The target is an alcohol dehydrogenase from Roseburia, or possibly one domain of it. Its site comprises two helical stretches, an adjoining strand and nearby loops, including the C-terminal tail. The binder is an antibody Fv, numbered sequentially along each chain. All structures and changes in binding described here are computed rather than measured.

Target sequence: MAVFEKVVHGNLKNVIQNTDTLLKEGKHKLDFRDEYSMTSQGMDVTVRIYQRYNVIPGNSTCITLLFQDNKDGDIKIVGLSAGDEYGIFGMDLGMGARTAQECEEKLESLGGAS

Starting design: VH: QVQLQESGPGLVKPSETLSLTCTVSGFSDDSYLWHWVRQAPGKGLEWLGVIFLIGDTYYNTPFTSRLTISVDTSKNQFSLKLSSVTAADTAVYYCARMFPPSGDHWGQGTLVTVSS VL: EIVLTQSPDFQSVTPKEKVTITCRASQSVSKFLHWYQQKPDQSPKLLIKHATTLESGIPSRFSGSGSGTDFTLTINSLEAEDAATYYCQQSNVLPRTFGQGTKLEIK

A model of the two together, with the target as the first chain:
Amino acid sequence: MAVFEKVVHGNLKNVIQNTDTLLKEGKHKLDFRDEYSMTSQGMDVTVRIYQRYNVIPGNSTCITLLFQDNKDGDIKIVGLSAGDEYGIFGMDLGMGARTAQECEEKLESLGGAS
Amino acid sequence: QVQLQESGPGLVKPSETLSLTCTVSGFSDDSYLWHWVRQAPGKGLEWLGVIFLIGDTYYNTPFTSRLTISVDTSKNQFSLKLSSVTAADTAVYYCARMFPPSGDHWGQGTLVTVSS
Amino acid sequence: EIVLTQSPDFQSVTPKEKVTITCRASQSVSKFLHWYQQKPDQSPKLLIKHATTLESGIPSRFSGSGSGTDFTLTINSLEAEDAATYYCQQSNVLPRTFGQGTKLEIK
Repeated sequence: MAVFEKVVHGNLKNVIQNTDTLLKEGKHKLDFRDEYSMTSQGMDVTVRIYQRYNVIPGNSTCITLLFQDNKDGDIKIVGLSAGDEYGIFGMDLGMGARTAQECEEKLESLGGAS
Repeated sequence: QVQLQESGPGLVKPSETLSLTCTVSGFSDDSYLWHWVRQAPGKGLEWLGVIFLIGDTYYNTPFTSRLTISVDTSKNQFSLKLSSVTAADTAVYYCARMFPPSGDHWGQGTLVTVSS
Repeated sequence: EIVLTQSPDFQSVTPKEKVTITCRASQSVSKFLHWYQQKPDQSPKLLIKHATTLESGIPSRFSGSGSGTDFTLTINSLEAEDAATYYCQQSNVLPRTFGQGTKLEIK
């Protein structure tokens, strides 16, 4: 399972909207699939699931993005991805790690808080 | 492909507003992140700010009170306004798209001189 | 703000020699460090993205290495056309910042 973290400036709604836009850019689009939101102890948390179709090996991988608003002007983004594991002869194509890497690179344009 | 061209007055008086437009051709319907960068004569590159297609912006700290970046999607144009200029704002101004997954696109740059 | 410090500021080099330029970040930028080339009266041109990835159309004599705070641009077998100013840029944190530049001249 691959993970990345990023803290960005902005409000939750705008950060999510910009994220959706960025993830559709480029060759390997990450398509929105599902969302769950909650508020706990004054924090707003939104979980969003995106899917990438991998022409090779002909499967798909999901990345889960958690957006946490601590009400301090910044949004924490946590990306989690696990690819299909193909265990025959240890053939793990690393699609989860690749999907997480591509997602992180696309979100680079949001920039980060210092 | 995507091409960018800066335009605007080459001479601006001190205390007035510098106003530039970046015209984009080959513009896709996908969201773009448009940056403004400047370079004073003989000096290095200075990042000014960014606008997303949805209108959200972020400005470099020294410019937060003077800089406005905006977009006009009907004209495929992005604009920069810098108020209260001084001689220190004399520079070549570039508009650019810096999105490494798809690559970079930069305008040719336009020199703006701030002088009486 | 993340400060990028390049070394050297200036270097005069002989054709076909190996050139190394360094960029040090004041705090980690992960892999989000890019290298640009700028020739006189031209806009900057992206050479290396994400510390190590060569941009399409850039000659293979250019390579990049590093992560975190210490990064290196290497030009193997320098050519006359490589005379330019080179900048590193970080995109990990807003505002984006550039190094001060390294000017290369060919003897």

Initially, the VH loops cover the target helix bearing Asn18 and Thr21 and reach across to Ser109 and Leu110. VL faces the target's acidic Glu104, Glu105 and Glu108, and its tail. Each trial modifies the best design so far, called the parent sequence.

In the first trial, changing VH tyrosine 58 to aspartate is predicted to lower binding greatly. In the parent sequence, this CDR-H2 ring rests against target His9, whereas the variant cannot be placed reliably on the target. A short carboxylate is probably a poor substitute for the broad aromatic surface, and Tyr58 stays.

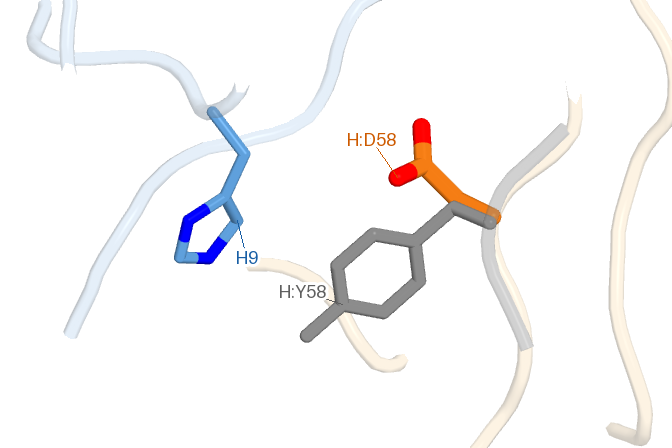
VH tyrosine 58 to aspartate is overlaid on the parent pose near target His9, with the old side chain gray, the new one orange and the target blue. These views use one predicted model apiece and draw its polar contacts as dashes; the text goes by what most predictions agree on, which may be fewer bonds.

With VH leucine 33 to isoleucine and VL serine 91 to glutamine, predicted binding is essentially unaffected. Ile33 in CDR-H1 retains the contact with target Ser109 and adds Leu22, while Gln91 in CDR-L3 hydrogen-bonds to target Glu108 as serine does. VH Asp29 also reaches target Glu25, and VL Arg96 bonds to the target backbone at Glu108 and Ser109. These additions bring no evident benefit, and neither edit is kept.

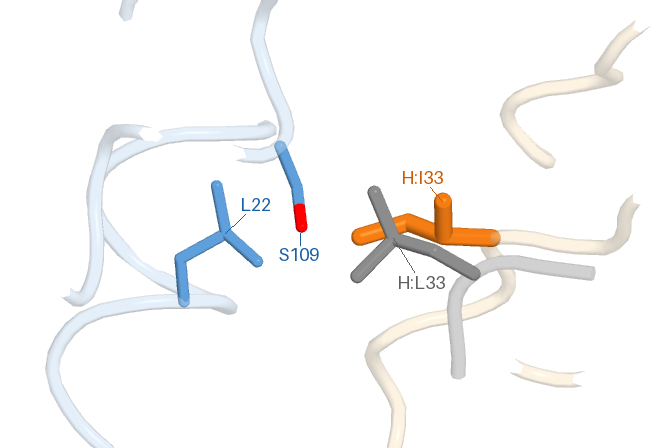
VH leucine 33 to isoleucine is shown beside target Leu22 and Ser109.

The variant combining VH serine 31 to leucine and VH leucine 33 to proline has far lower predicted affinity than the parent sequence. The original CDR-H1 residues lie against target Thr21 and Ser109, respectively, and the variant yields no dependable model of the complex. Proline may distort the backbone or leucine may crowd the helix, but their effects cannot be separated. Both are discarded.

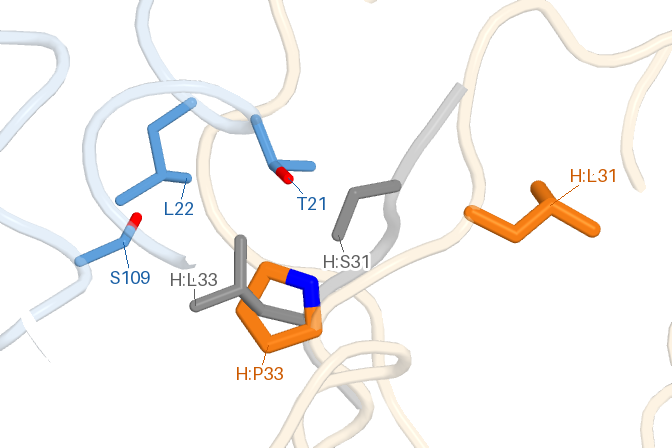
VH serine 31 to leucine and leucine 33 to proline are overlaid on the parent pose near target Thr21, Leu22 and Ser109.

Changing VH aspartate 30 to histidine together with VH leucine 53 to proline is expected to raise binding. Leu53 in CDR-H2 has no persistent partner, whereas Pro53 settles against target Thr21 and Leu22. His30 in CDR-H1 gives up a marginal contact with target Glu25, and VH Phe99 gains one with target Ser109. New nonpolar packing and the removal of an acid near Glu25 could each contribute. Both edits enter the parent sequence.

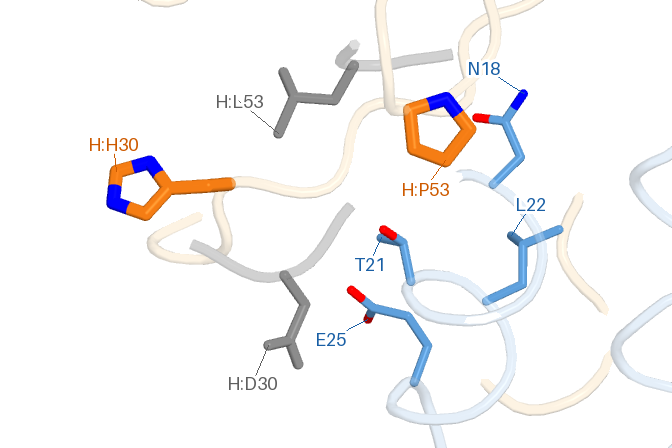
VH leucine 53 to proline and aspartate 30 to histidine appear with target Asn18, Thr21, Leu22 and Glu25.

In the case of VL lysine 31 to threonine, modelled binding suffers severely. This CDR-L1 lysine lies along target Glu105 and forms a salt bridge with it. The variant's placement is uncertain, but threonine has neither the charge nor the reach for that pairing, which plausibly explains the loss. Lys31 is retained.

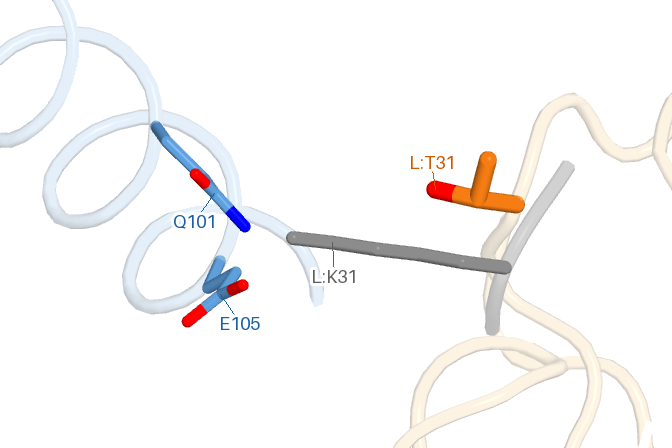
VL lysine 31 to threonine is shown with target Gln101 and Glu105.

For the variant carrying VH histidine 30 to serine and VL serine 91 to glycine, computed affinity is higher than for the parent sequence. Neither residue at VH position 30 engages the target steadily. Gly91 loses serine's hydrogen bond to target Glu108 and only grazes that residue and Gly111. The contacts do not explain the gain, nor can it be assigned to either edit. Both are carried forward.

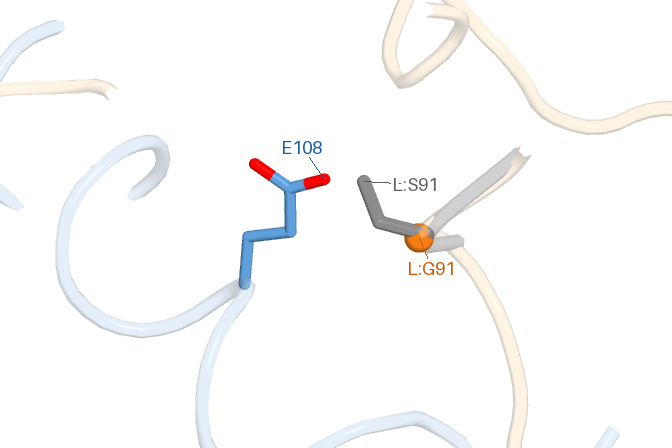
VL serine 91 to glycine is shown next to target Glu108.

Converting VL phenylalanine 32 to lysine is predicted to weaken binding sharply. The CDR-L1 ring lies across target Glu104 and Glu108. Lysine still touches Glu108 and forms a salt bridge with Glu104, but it approaches the like charge of target Lys6, and neighbouring VL Lys31 loses its packing and salt bridge with target Glu105. These costs appear to outweigh the new ion pair, even on an acidic surface, so Phe32 stays.

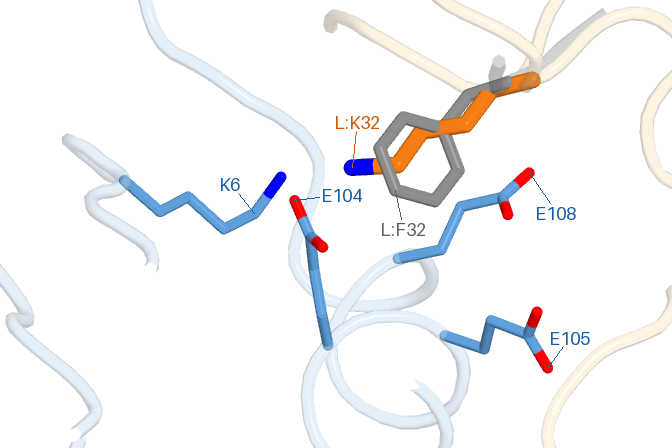
VL phenylalanine 32 to lysine appears among target Lys6, Glu104, Glu105 and Glu108.

With VH phenylalanine 52 to isoleucine, predicted binding falls steeply. Phe52 in CDR-H2 spans target Asn18 and Leu110, touching both helical stretches. No trustworthy arrangement emerges for the variant, though a smaller, branched side chain may be unable to cover the same gap despite being hydrophobic. The edit is dropped.

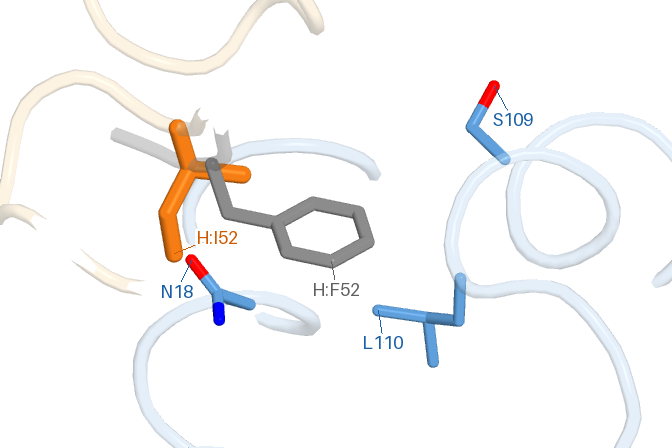
VH phenylalanine 52 to isoleucine is overlaid on the parent pose beside target Asn18, Ser109 and Leu110.

The variant with VH isoleucine 54 to alanine exceeds the parent sequence in predicted affinity. Isoleucine in this CDR-H2 position contacts target Asn14, Gln17 and Asn18. Alanine still meets Asn14 and Gln17, and its backbone now hydrogen-bonds to Asn18, while VH Asp56 gains packing against target Asn14. The smaller side chain seems to let the loop sit closer to the helix. Ala54 joins the parent sequence.

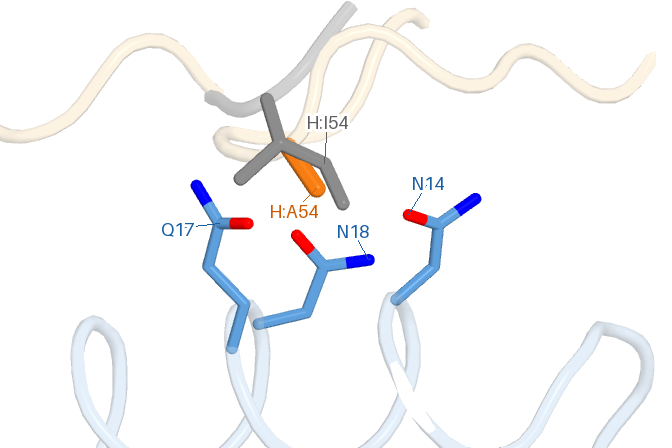
VH isoleucine 54 to alanine is shown against target Asn14, Gln17 and Asn18.

Introducing VH phenylalanine 99 to glutamate alongside VL phenylalanine 32 to histidine is expected to lower binding. Phe99 in CDR-H3 only brushes target Ser109, whereas glutamate packs against it and forms a hydrogen bond. His32 hydrogen-bonds to target Glu108 but loses Glu104, and VL Val93 parts from target Ser114. Reduced packing or an added negative charge near the acidic helix could be responsible. Neither edit is kept.

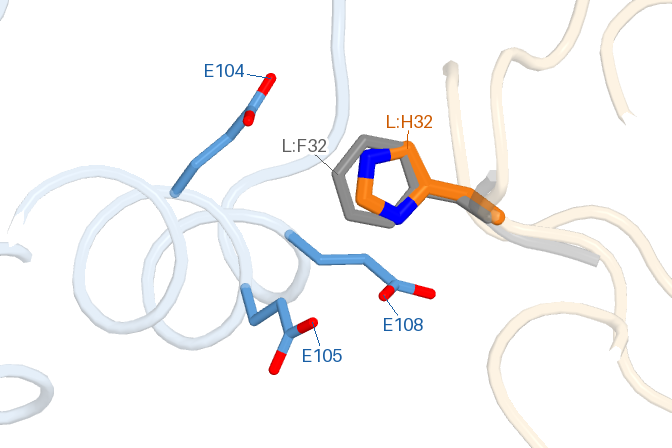
VL phenylalanine 32 to histidine appears with target Glu104, Glu105 and Glu108.

As for VH alanine 54 to phenylalanine, computed binding suffers. The contact with target Gln17 and the backbone hydrogen bond to Asn18 survive, but both this residue and VH Asp56 lose their packing against target Asn14. As with isoleucine, bulk here seems to keep Asp56 from that part of the helix. Alanine remains.

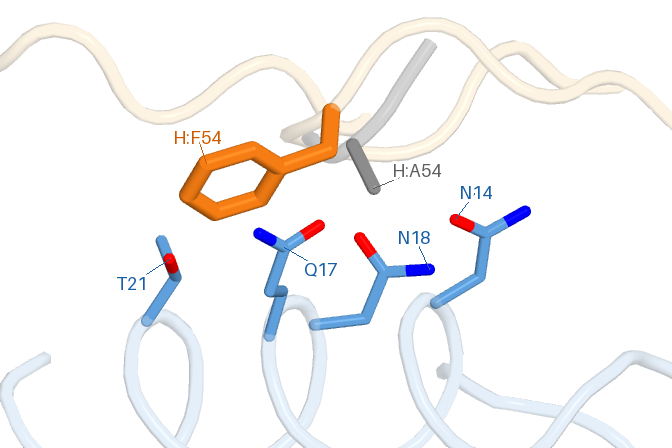
VH alanine 54 to phenylalanine is shown with target Asn14, Gln17, Asn18 and Thr21.

Relative to the parent sequence, the variant with VH serine 31 to aspartate and VH glycine 55 to glutamate has much lower predicted affinity. Ser31 lightly touches target Thr21 and Glu25, and Gly55 in CDR-H2 has no stable contact. Without a reliable structure for the variant, repulsion from Glu25 and strain from replacing a loop glycine are only possibilities. Both edits are set aside.

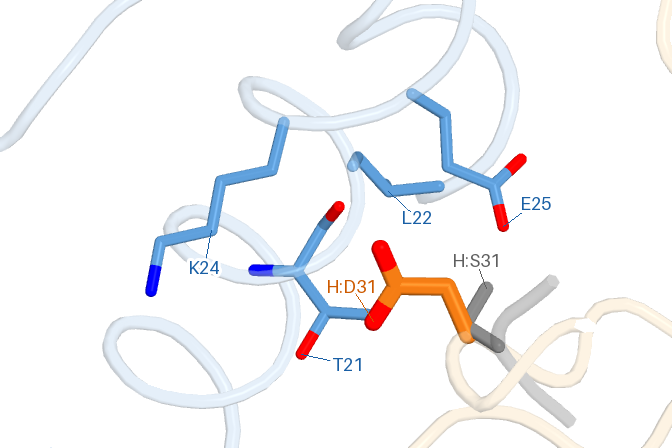
VH serine 31 to aspartate is overlaid on the parent pose near target Thr21, Leu22, Lys24 and Glu25.

Changing VH aspartate 56 to leucine is predicted to reduce binding greatly. The CDR-H2 aspartate rests on target Asn14 and hydrogen-bonds to Asn18, whereas leucine merely skims target Gly10. VH Phe52 also loses target Asn18, and VL Leu94 loses target His9. The polar contact thus appears to help position a wider part of the interface, and Asp56 is retained.

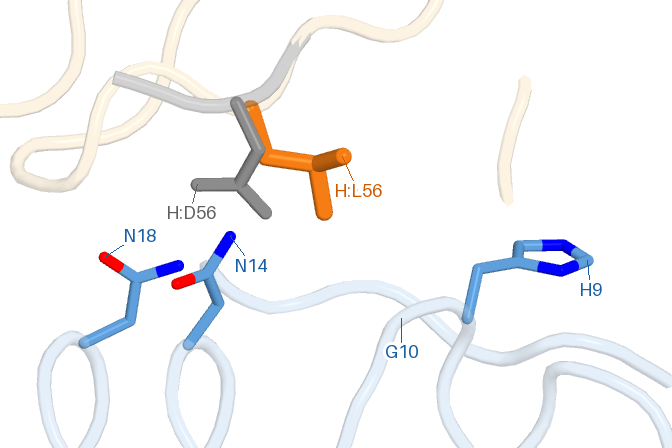
VH aspartate 56 to leucine appears beside target His9, Gly10, Asn14 and Asn18.

With VH methionine 98 to serine and VL leucine 94 to asparagine, modelled binding declines. Ser98 in CDR-H3 lacks methionine's faint contact with target Ser109. Asn94 in CDR-L3 trades packing against target His9 for a hydrogen bond to the Leu110 backbone, preserving the contacts with Gly111 and Gly112. VH Phe99 gains target Gly26 while VH Pro101 loses target Lys106, suggesting that CDR-H3 shifts. This trial alone cannot apportion the loss, and the parent sequence stands.

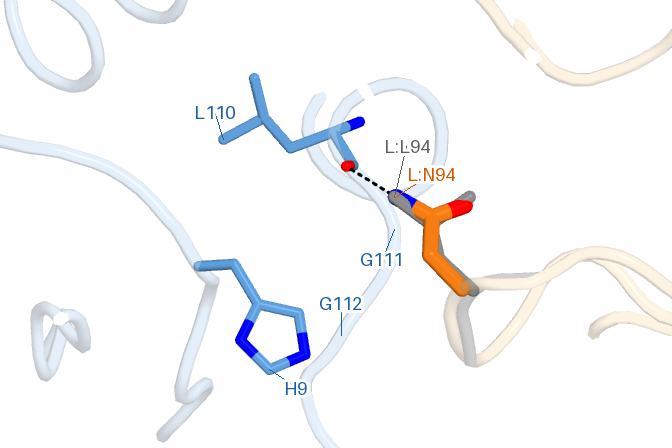
VL leucine 94 to asparagine is shown with target His9, Leu110, Gly111 and Gly112.

The variant pairing VH serine 30 to arginine with VH phenylalanine 99 to tyrosine is similar to the parent sequence in computed affinity. The original residues make only glancing contacts, with target Glu25 and Ser109 respectively, and neither replacement finds a lasting partner. Both side chains seem peripheral in this setting, and the edits are not adopted.

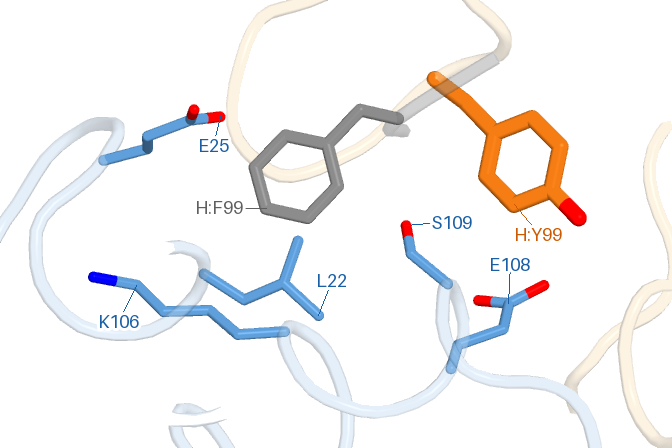
VH phenylalanine 99 to tyrosine appears with target Leu22, Glu25, Lys106, Glu108 and Ser109.

Introducing VL leucine 94 to asparagine alone is expected to leave binding about the same. Asparagine again exchanges target His9 for a bond to the Leu110 backbone, keeping the packing against Gly111 and the main-chain hydrogen bond with Gly112. The earlier paired loss therefore probably arises from VH methionine 98 to serine, by itself or in combination. Leu94 stays.

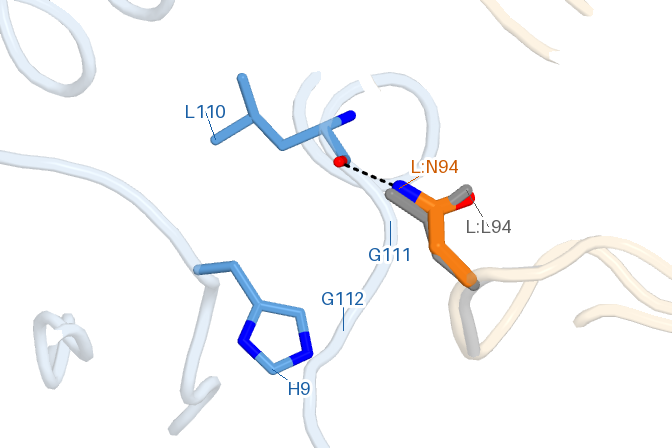
VL leucine 94 to asparagine is drawn beside target His9, Leu110, Gly111 and Gly112.

The best design overall comes from the ninth trial and carries VH aspartate 30 to serine, VH leucine 53 to proline, VH isoleucine 54 to alanine and VL serine 91 to glycine. Its predicted binding is far better than that of the starting design, and its interface is modelled with confidence.

Final design: VH: QVQLQESGPGLVKPSETLSLTCTVSGFSDSSYLWHWVRQAPGKGLEWLGVIFPAGDTYYNTPFTSRLTISVDTSKNQFSLKLSSVTAADTAVYYCARMFPPSGDHWGQGTLVTVSS VL: EIVLTQSPDFQSVTPKEKVTITCRASQSVSKFLHWYQQKPDQSPKLLIKHATTLESGIPSRFSGSGSGTDFTLTINSLEAEDAATYYCQQGNVLPRTFGQGTKLEIK

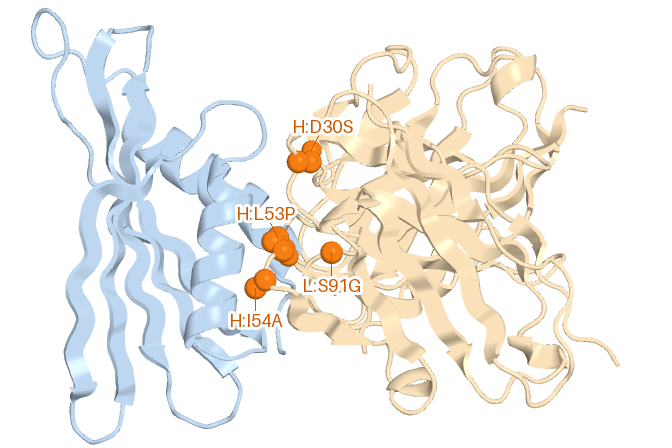
The final complex shows the target in pale blue and the binder in pale orange, with side chains that differ from the start as orange spheres.

Along the target helix from Asn14 to Leu22, the predictions favour a closely fitting CDR-H2: aromatic VH Phe52 between target Asn18 and Leu110, small VH Ala54, hydrogen-bonding VH Asp56 and, nearby, aromatic VH Tyr58 against target His9. They also favour VH Pro53 against target Thr21, along with VH Ser30 and VL Gly91, although each is supported only as part of a paired edit.

On the acidic helix, the predictions favour positive VL Lys31 opposite target Glu105 and aromatic VL Phe32 across Glu104 and Glu108. The final model also has VL His34 and His50 hydrogen-bonding to target Glu108 and VH Arg97 pairing with target Glu25, though no trial tests them. VL Asn92 and Leu94 hold target Gly112 through the backbone, and position 94 accepts asparagine as well. The predictions argue against bulk at VH position 54, leucine at VH position 56, lysine at VL position 32, and loss of the CDR-H2 aromatic rings or the VL Lys31 charge. More tentatively, they favour keeping VH Met98. Added contacts alone do not ensure better predicted binding, particularly when they displace existing ones.